Engineer: The site on this PadR family transcriptional regulator mixes aromatic rings, small polar groups and charges of both signs. How does a 94-residue minibinder cover such a surface and compensate for the water it displaces?

The target sequence is: MKGIHLGEFEELVLLAVATLEDNAYAVSIQSELHERVDRKANISAIHTALYRMEDKGFLESTRGGAEAKRGGKNKRLFRVTTYGYNMLKESKATRESFWNVLPQISTN

The starting binder is: MSAEERRAEMLTDLFDEVDEEIERLLEALGADGFESDRALFRELMRYVRRFVRRFLIEEYGFTDEEVDELFRNNPGVETYLQVAAEIGIRRFRQ

Predicted complex (target, then binder):
């Protein structure tokens, strides 16, 4: 984990997967990003991030039960691995270390 | 369902099919016969782009011009194809 970083977008996608638990697929992740943080993410960019993070071992996927929604093909569902959760925790701890020492600043 | 939602569903279907087709193509091409991964990648991408065009025309009723427009207006599609091919080659070698 030392020297390995999640890009800002990768981190948001990974957090969305974690939030959605057993209902994380590209379209629901897109909706979660929009609804929770007002991030309008391109669907192709989400798919690319998911593929790359699965390849890095942060995510894993399975095809869900049979669904007629896509011509009888199952949705590919994603879940965060233990390694992925540790990356998220490390990223959070890094940012918290700076927040914990910020000067007192009025932000109105 | 909005037009944006229909597009997202279509692209999700496409990318799922591309993932499966890359596995089939790597087996069919006899990847061990290529000089380098770069040469294999170039050849794989030719087949992948051909597959994408056929899929969009046959399954979604696109014209050739509409496929061209999709690629032009959505550069992330090409990015996905390249990432999937690169990862597919790596996994095939393992």
């Amino acid at each position: 984990m030392k020297g390995i970083h999640l890009g800002e977008f990768e981190e948001l996608v990974l957090l969305a997967v974690a939030t959605l638990e057993d209902n994380a697929y590209a379209v629901s992740i897109q909706s979660e990003l929009h609804e929770r943080v007002d991030r309008k993410a391109n669907i192709s960019a989400i798919h690319t991030a998911l593929y790359r993070m699965e390849d890095k071992g942060f995510l894993e996927s399975t095809r869900g039960g049979a669904e007629a929604k896509r011509g009888g093909k199952n949705k590919r569902l994603f879940r965060v691995t233990t390694y992925g959760y540790n990356m998220l925790k490390e990223s959070k701890a890094t940012r918290e270390s700076f927040w914990n020492v910020l000067p007192q600043i009025s932000t109105n | 369902m909005s037009a944006e939602e229909r597009r997202a569903e279509m692209l999700t279907d496409l990318f799922d099919e591309v993932d499966e087709e890359i596995e089939r193509l790597l087996e069919a091409l006899g990847a061990d016969g290529f000089e380098s991964d770069r040469a294999l990648f170039r050849e794989l991408m030719r087949y992948v782009r051909r597959f994408v065009r056929r899929f969009l025309i046959e399954e979604y009723g696109f014209t050739d011009e509409e496929v061209d427009e999709l690629f032009r207006n959505n550069p992330g599609v090409e990015t996905y194809l390249q990432v999937a091919a690169e990862i597919g080659i790596r996994r095939f070698r393992q």

Analyst: It approaches with its first and fourth helices. All the structures here are modelled, and the effects on binding are predicted from them, not measured.

Engineer: Binder Ile87 lies against target Tyr51 and Asp55. What does isoleucine 87 to tyrosine do?

Analyst: Predicted affinity falls. The ring keeps both neighbours and reaches target Arg52, but binder Asp19 loses its contact with Tyr51. The extra bulk may disturb the fit there.

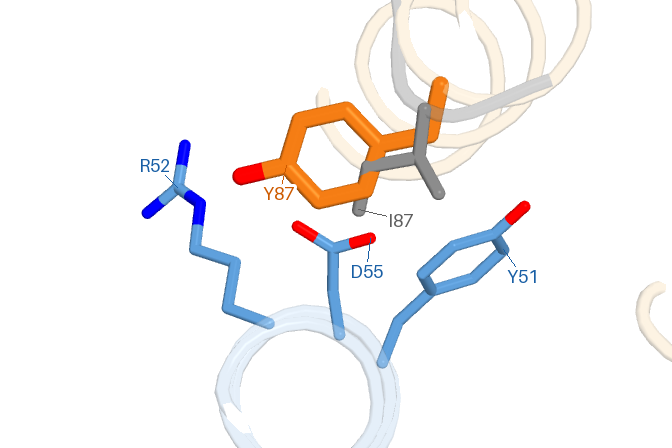
Isoleucine 87 (gray) to tyrosine (orange), with target Tyr51, Arg52 and Asp55 in blue. Throughout, dashed lines are the polar contacts of just the one model drawn; some don't hold up in repeat predictions, and the text doesn't count them.

Engineer: What about alanine 8 to isoleucine with phenylalanine 15 to threonine? Ala8 touches target Ile43, and Phe15 rests on target Ser44 and His47.

Analyst: The pair is predicted to be very damaging. No reliable binding arrangement emerges, and neither substitution can be singled out.

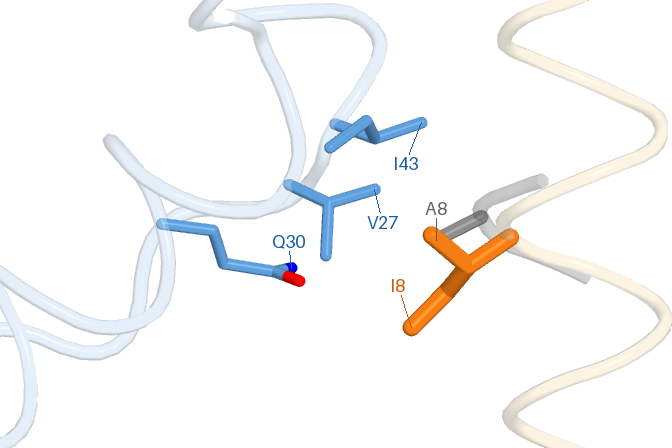
Alanine 8 to isoleucine, with target Val27, Gln30 and Ile43.

Engineer: Binder Val77 grazes target Ser44, and binder Arg90 forms a salt bridge with target Asp55. How does valine 77 to leucine fare with arginine 90 to tyrosine?

Analyst: Predicted affinity falls sharply. Leu77 still only brushes Ser44, while Tyr90 finds no lasting partner. The lost charge pair is a plausible cause, though the leucine could contribute.

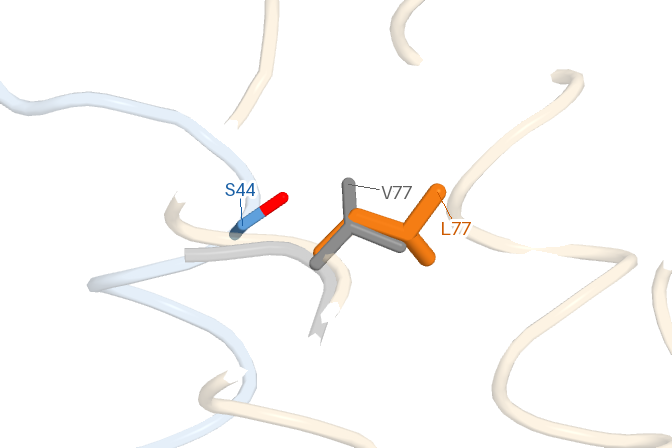
Valine 77 to leucine, with target Ser44.

Engineer: And alanine 8 to histidine, beside target Ile43, with tyrosine 80 to isoleucine? Tyr80 covers target His47, Thr48 and Tyr51.

Analyst: That mutant is computed to be highly unfavorable. Its placement is too uncertain for contacts to explain why.

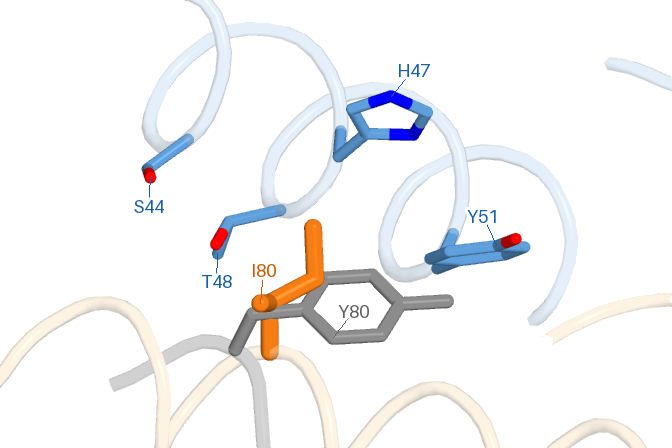
Tyrosine 80 to isoleucine, with target Ser44, His47, Thr48 and Tyr51.

Engineer: Suppose that same ring changes, tyrosine 80 to phenylalanine, along with aspartate 16 to tyrosine. Asp16 pairs with target Arg63.

Analyst: Predicted affinity rises, and this mutant replaces the start as the working design. Tyr16 gives up the salt bridge to lie against target His47 and Arg76, while Phe80 keeps His47 and Tyr51 but leaves Thr48. Aromatic rings suit the flat faces of histidine and arginine, which may explain the gain, although the credit cannot be divided.

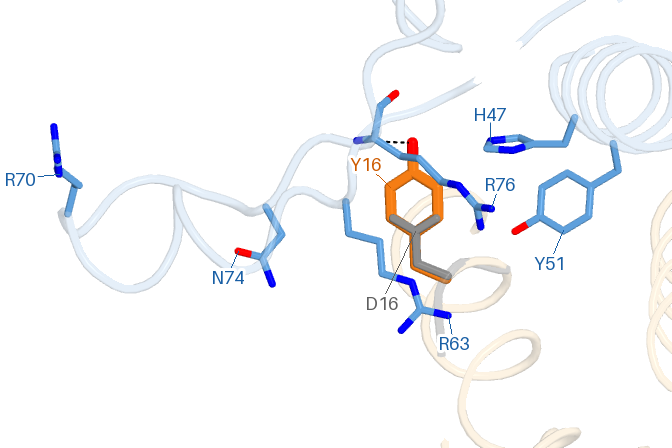
Aspartate 16 to tyrosine, with target residues including His47, Arg63 and Arg76.

Engineer: Binder Glu78 has no consistent target contact. What happens with glutamate 78 to leucine?

Analyst: It is predicted to be tolerated, without gain, and is not kept. Leucine finds no partner either, probably because this position lies outside the interface.

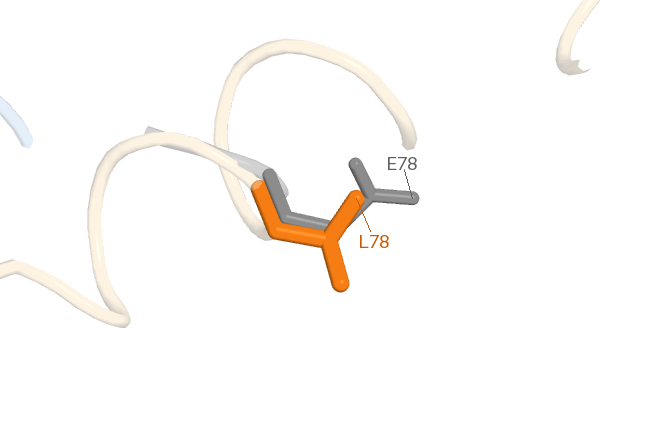
Glutamate 78 to leucine, with no target residue near enough to show.

Engineer: And arginine 90 to lysine, at the bridge to target Asp55?

Analyst: Predicted affinity holds about level, so arginine stays. Lysine makes the same bridge, suggesting that positive charge matters more here than the group carrying it.

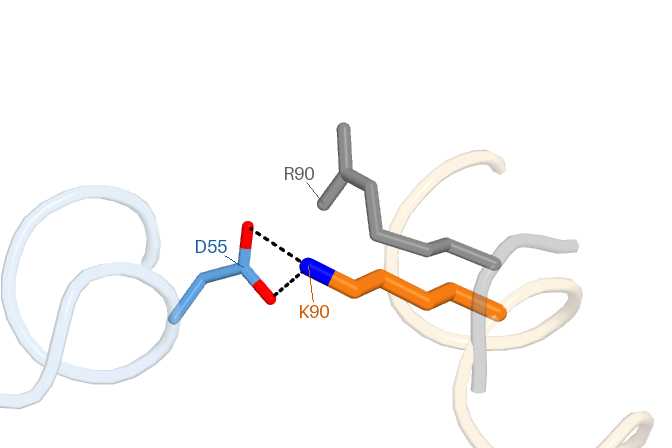
Arginine 90 to lysine, with target Asp55.

Engineer: Binder Val83 sits against target Thr48 and Arg52. How about valine 83 to aspartate?

Analyst: It is predicted to be severely damaging. Aspartate bridges to Arg52 but loses valine's packing. Stripping water from a carboxylate probably costs more than that bridge returns.

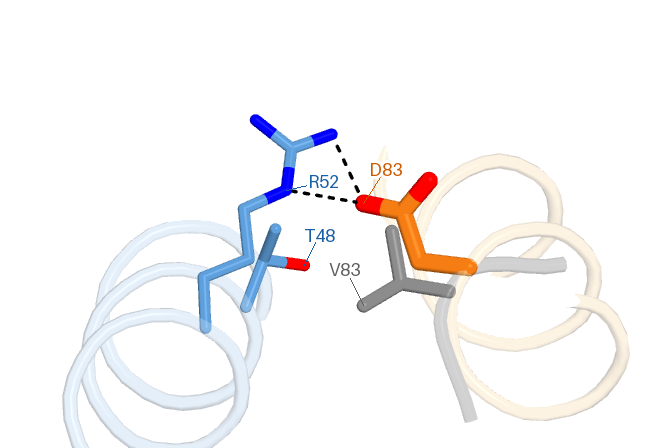
Valine 83 to aspartate, with target Thr48 and Arg52.

Engineer: Binder Phe80 touches target His47 and Tyr51. What follows from phenylalanine 80 to isoleucine?

Analyst: Predicted affinity falls steeply, and the binder has no dependable placement. A branched aliphatic chain presumably cannot reproduce the ring's broad face.

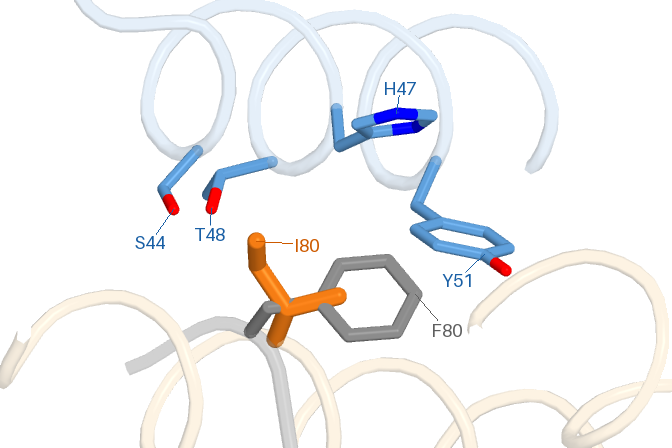
Phenylalanine 80 to isoleucine, with target Ser44, His47, Thr48 and Tyr51.

Engineer: And phenylalanine 80 to methionine, against those same target rings?

Analyst: This is computed to be strongly unfavorable. Methionine reaches both, but binder Tyr16 loses target His47 and binder Val83 loses target Thr48. A rigid ring may help seat the surrounding interface.

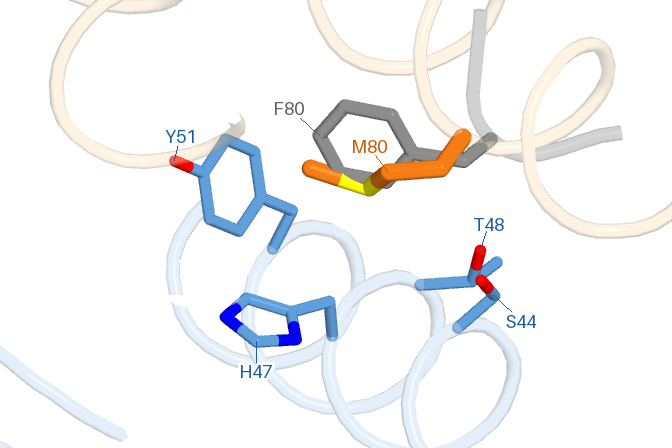
Phenylalanine 80 to methionine, with target Ser44, His47, Thr48 and Tyr51.

Engineer: What of glutamate 9 to aspartate plus phenylalanine 15 to serine? Glu9 skims target Val27, and Phe15 covers target Ser44 and His47.

Analyst: Together they are predicted to be very damaging, leaving no trustworthy arrangement. Removing the ring is the larger chemical change, but its effect is not isolated.

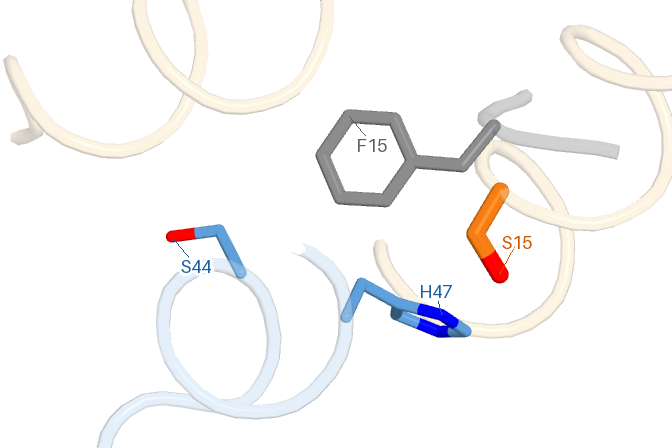
Phenylalanine 15 to serine, with target Ser44 and His47.

Engineer: Take phenylalanine 15 to valine, on that same patch, with arginine 90 to glutamate, at the bridge to target Asp55.

Analyst: Predicted affinity falls a long way. Val15 retains target His47 but not Ser44, and Glu90 puts negative charge beside Asp55. Reduced packing and repulsion may both contribute.

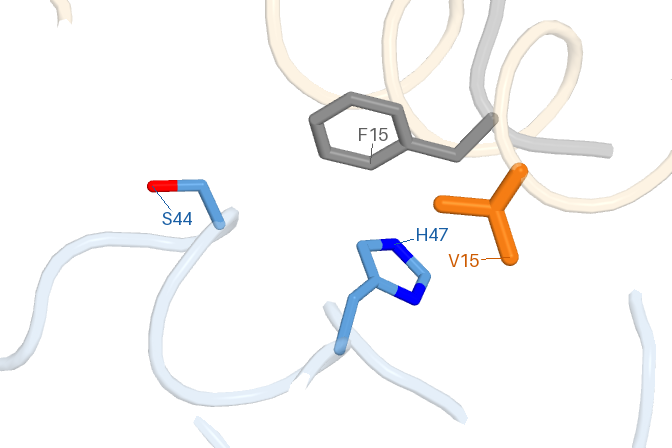
Phenylalanine 15 to valine, with target Ser44 and His47.

Engineer: What does phenylalanine 15 to leucine do alone, over target Ser44 and His47?

Analyst: It is computed to be highly unfavorable. Leucine touches both residues, so lost partners do not explain it. Hydrophobicity without the ring's size and flatness seems insufficient.

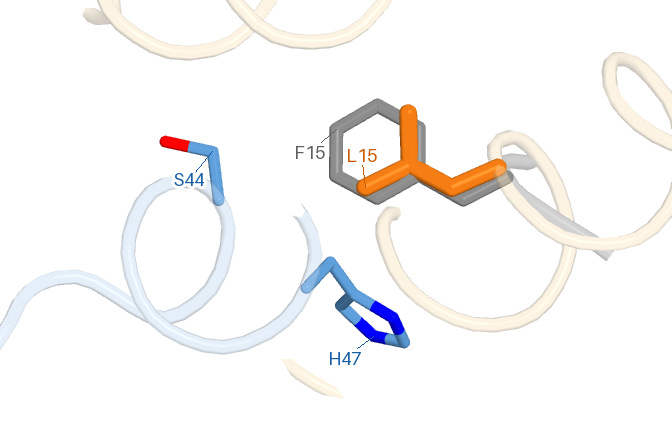
Phenylalanine 15 to leucine, with target Ser44 and His47.

Engineer: How about phenylalanine 62 to leucine, in a loop, with alanine 84 to valine, in the fourth helix? Neither old residue steadily touches the target in the working design.

Analyst: Predicted affinity is essentially unchanged, and neither is carried forward. Leu62 has no regular partner, Val84 meets target Tyr51, and contact with target Thr48 passes from binder Val83 to Phe80. The packing seems to rearrange without net benefit.

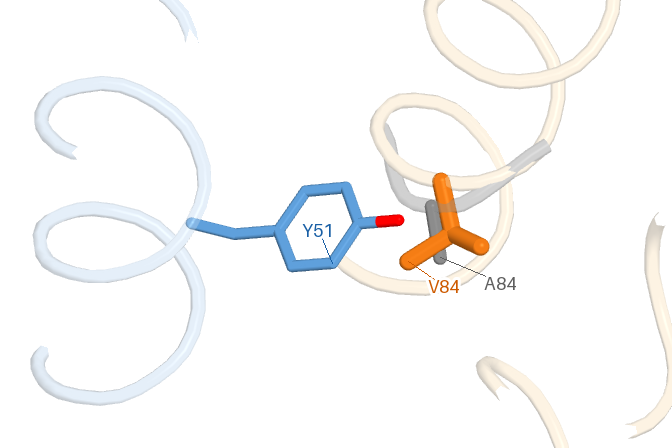
Alanine 84 to valine, with target Tyr51.

Engineer: Consider glutamate 9 to methionine, at the edge of target Val27, with phenylalanine 80 to arginine, against target His47 and Tyr51.

Analyst: The mutant is predicted to be severely damaging, and its position on the target is unresolved. Losing the ring at 80 could account for that, though Met9 may share responsibility.

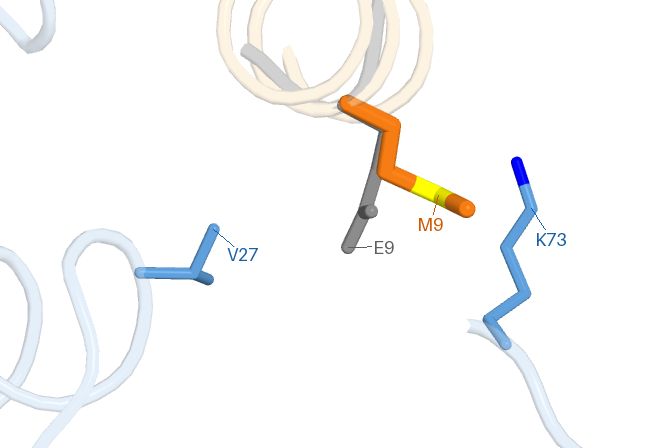
Glutamate 9 to methionine, overlaid on the earlier design's pose, with target Val27 and Lys73.

Engineer: What does phenylalanine 15 to histidine do at the contact with target Ser44 and His47?

Analyst: Predicted affinity falls sharply. Histidine touches both and hydrogen-bonds to Ser44, but His47 loses its hydrogen bond with binder Thr12 and its packing with binder Tyr16. A smaller, polar ring appears a poor replacement.

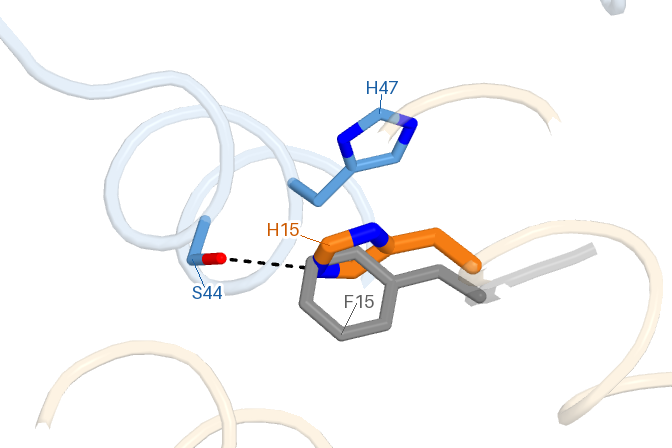
Phenylalanine 15 to histidine, with target Ser44 and His47.

Engineer: And phenylalanine 15 to asparagine, at the same spot?

Analyst: It is computed to be very unfavorable. Asn15 touches and hydrogen-bonds to target His47, while binder Thr12 loses its own bond there. Exchanging hydrogen bonds probably cannot repay the missing nonpolar surface.

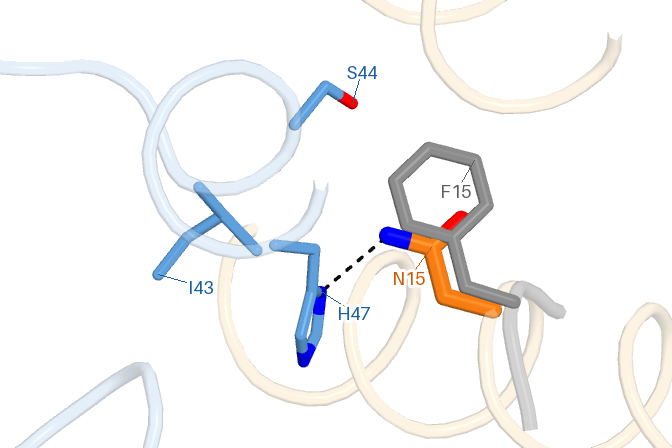
Phenylalanine 15 to asparagine, with target Ile43, Ser44 and His47.

Engineer: How does phenylalanine 15 to methionine fare with arginine 90 to serine? The ring covers target Ser44 and His47, and the arginine bridges to target Asp55.

Analyst: The combination is predicted to be highly damaging. Met15 keeps both neighbours, whereas Ser90 loses the bridge. Either could be responsible, since leucine at 15 also keeps those contacts yet fares badly.

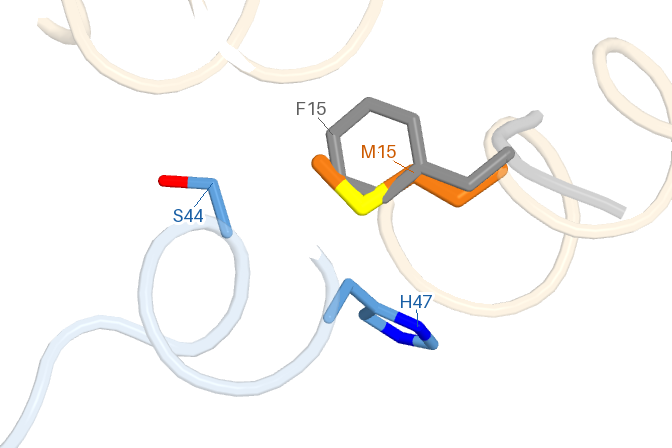
Phenylalanine 15 to methionine, with target Ser44 and His47.

Engineer: Binder Glu20 pairs with target Arg63 in the starting design but has no stable partner in the working design. What about glutamate 20 to isoleucine?

Analyst: It is predicted to be advantageous and joins the working design. Ile20 and binder Tyr16 now lie against Arg63, and binder Glu9 and Thr12 against target Val27. Target His47 loses Thr12's hydrogen bond and Tyr16's contact, and binder Val83 leaves target Thr48. Arginine's chain offers hydrocarbon surface as well as charge, so the added packing may outweigh those losses.

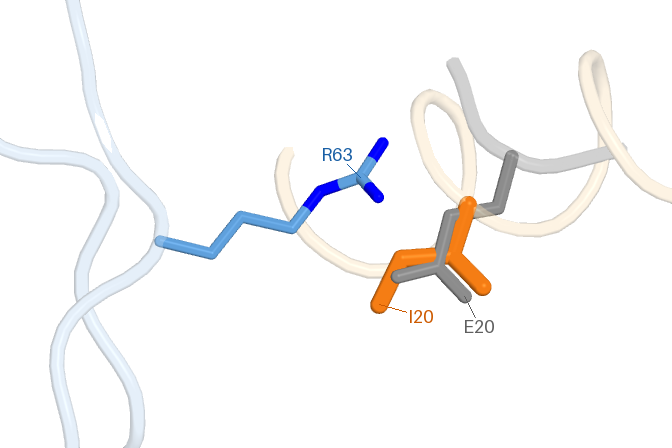
Glutamate 20 to isoleucine, with target Arg63.

Engineer: Which design comes out best overall?

Analyst: The one combining aspartate 16 to tyrosine, glutamate 20 to isoleucine and tyrosine 80 to phenylalanine. Its predicted affinity is far above the start's, and its interface is modelled with confidence.

Its sequence is: MSAEERRAEMLTDLFYEVDIEIERLLEALGADGFESDRALFRELMRYVRRFVRRFLIEEYGFTDEEVDELFRNNPGVETFLQVAAEIGIRRFRQ

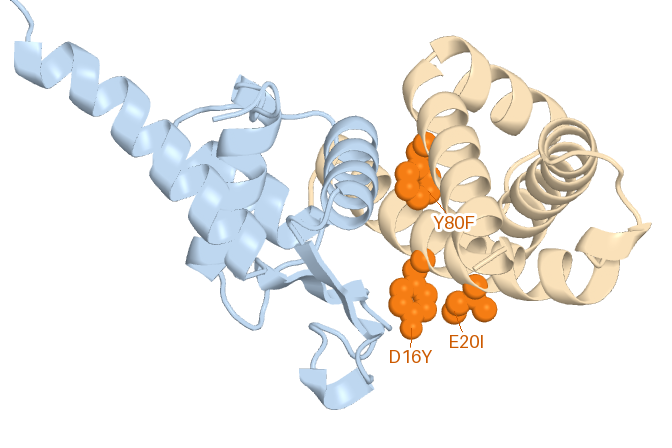
The whole final complex, with the target pale blue, the binder pale orange and the substituted side chains as orange spheres.

Engineer: So what does this target want from a binder?

Analyst: The predictions favor large aromatic rings around target His47: binder Phe15, which also covers target Ser44, and binder Phe80, which also meets target Tyr51. They favor Tyr16 and nonpolar Ile20 on the binder against target Arg63, with Tyr16 extending to target Asn74, Lys75 and Arg76, although its benefit appears only jointly with Phe80.

On the binder's fourth helix, they favor keeping valine at 83, isoleucine at 87 and, apparently, a positive charge at 90 facing target Asp55. They argue against aliphatic or smaller polar replacements at 15, nonaromatic ones at 80, aspartate at 83 and tyrosine at 87. At this site, a new hydrogen bond or salt bridge is expected to be a poor trade for well-fitted nonpolar packing.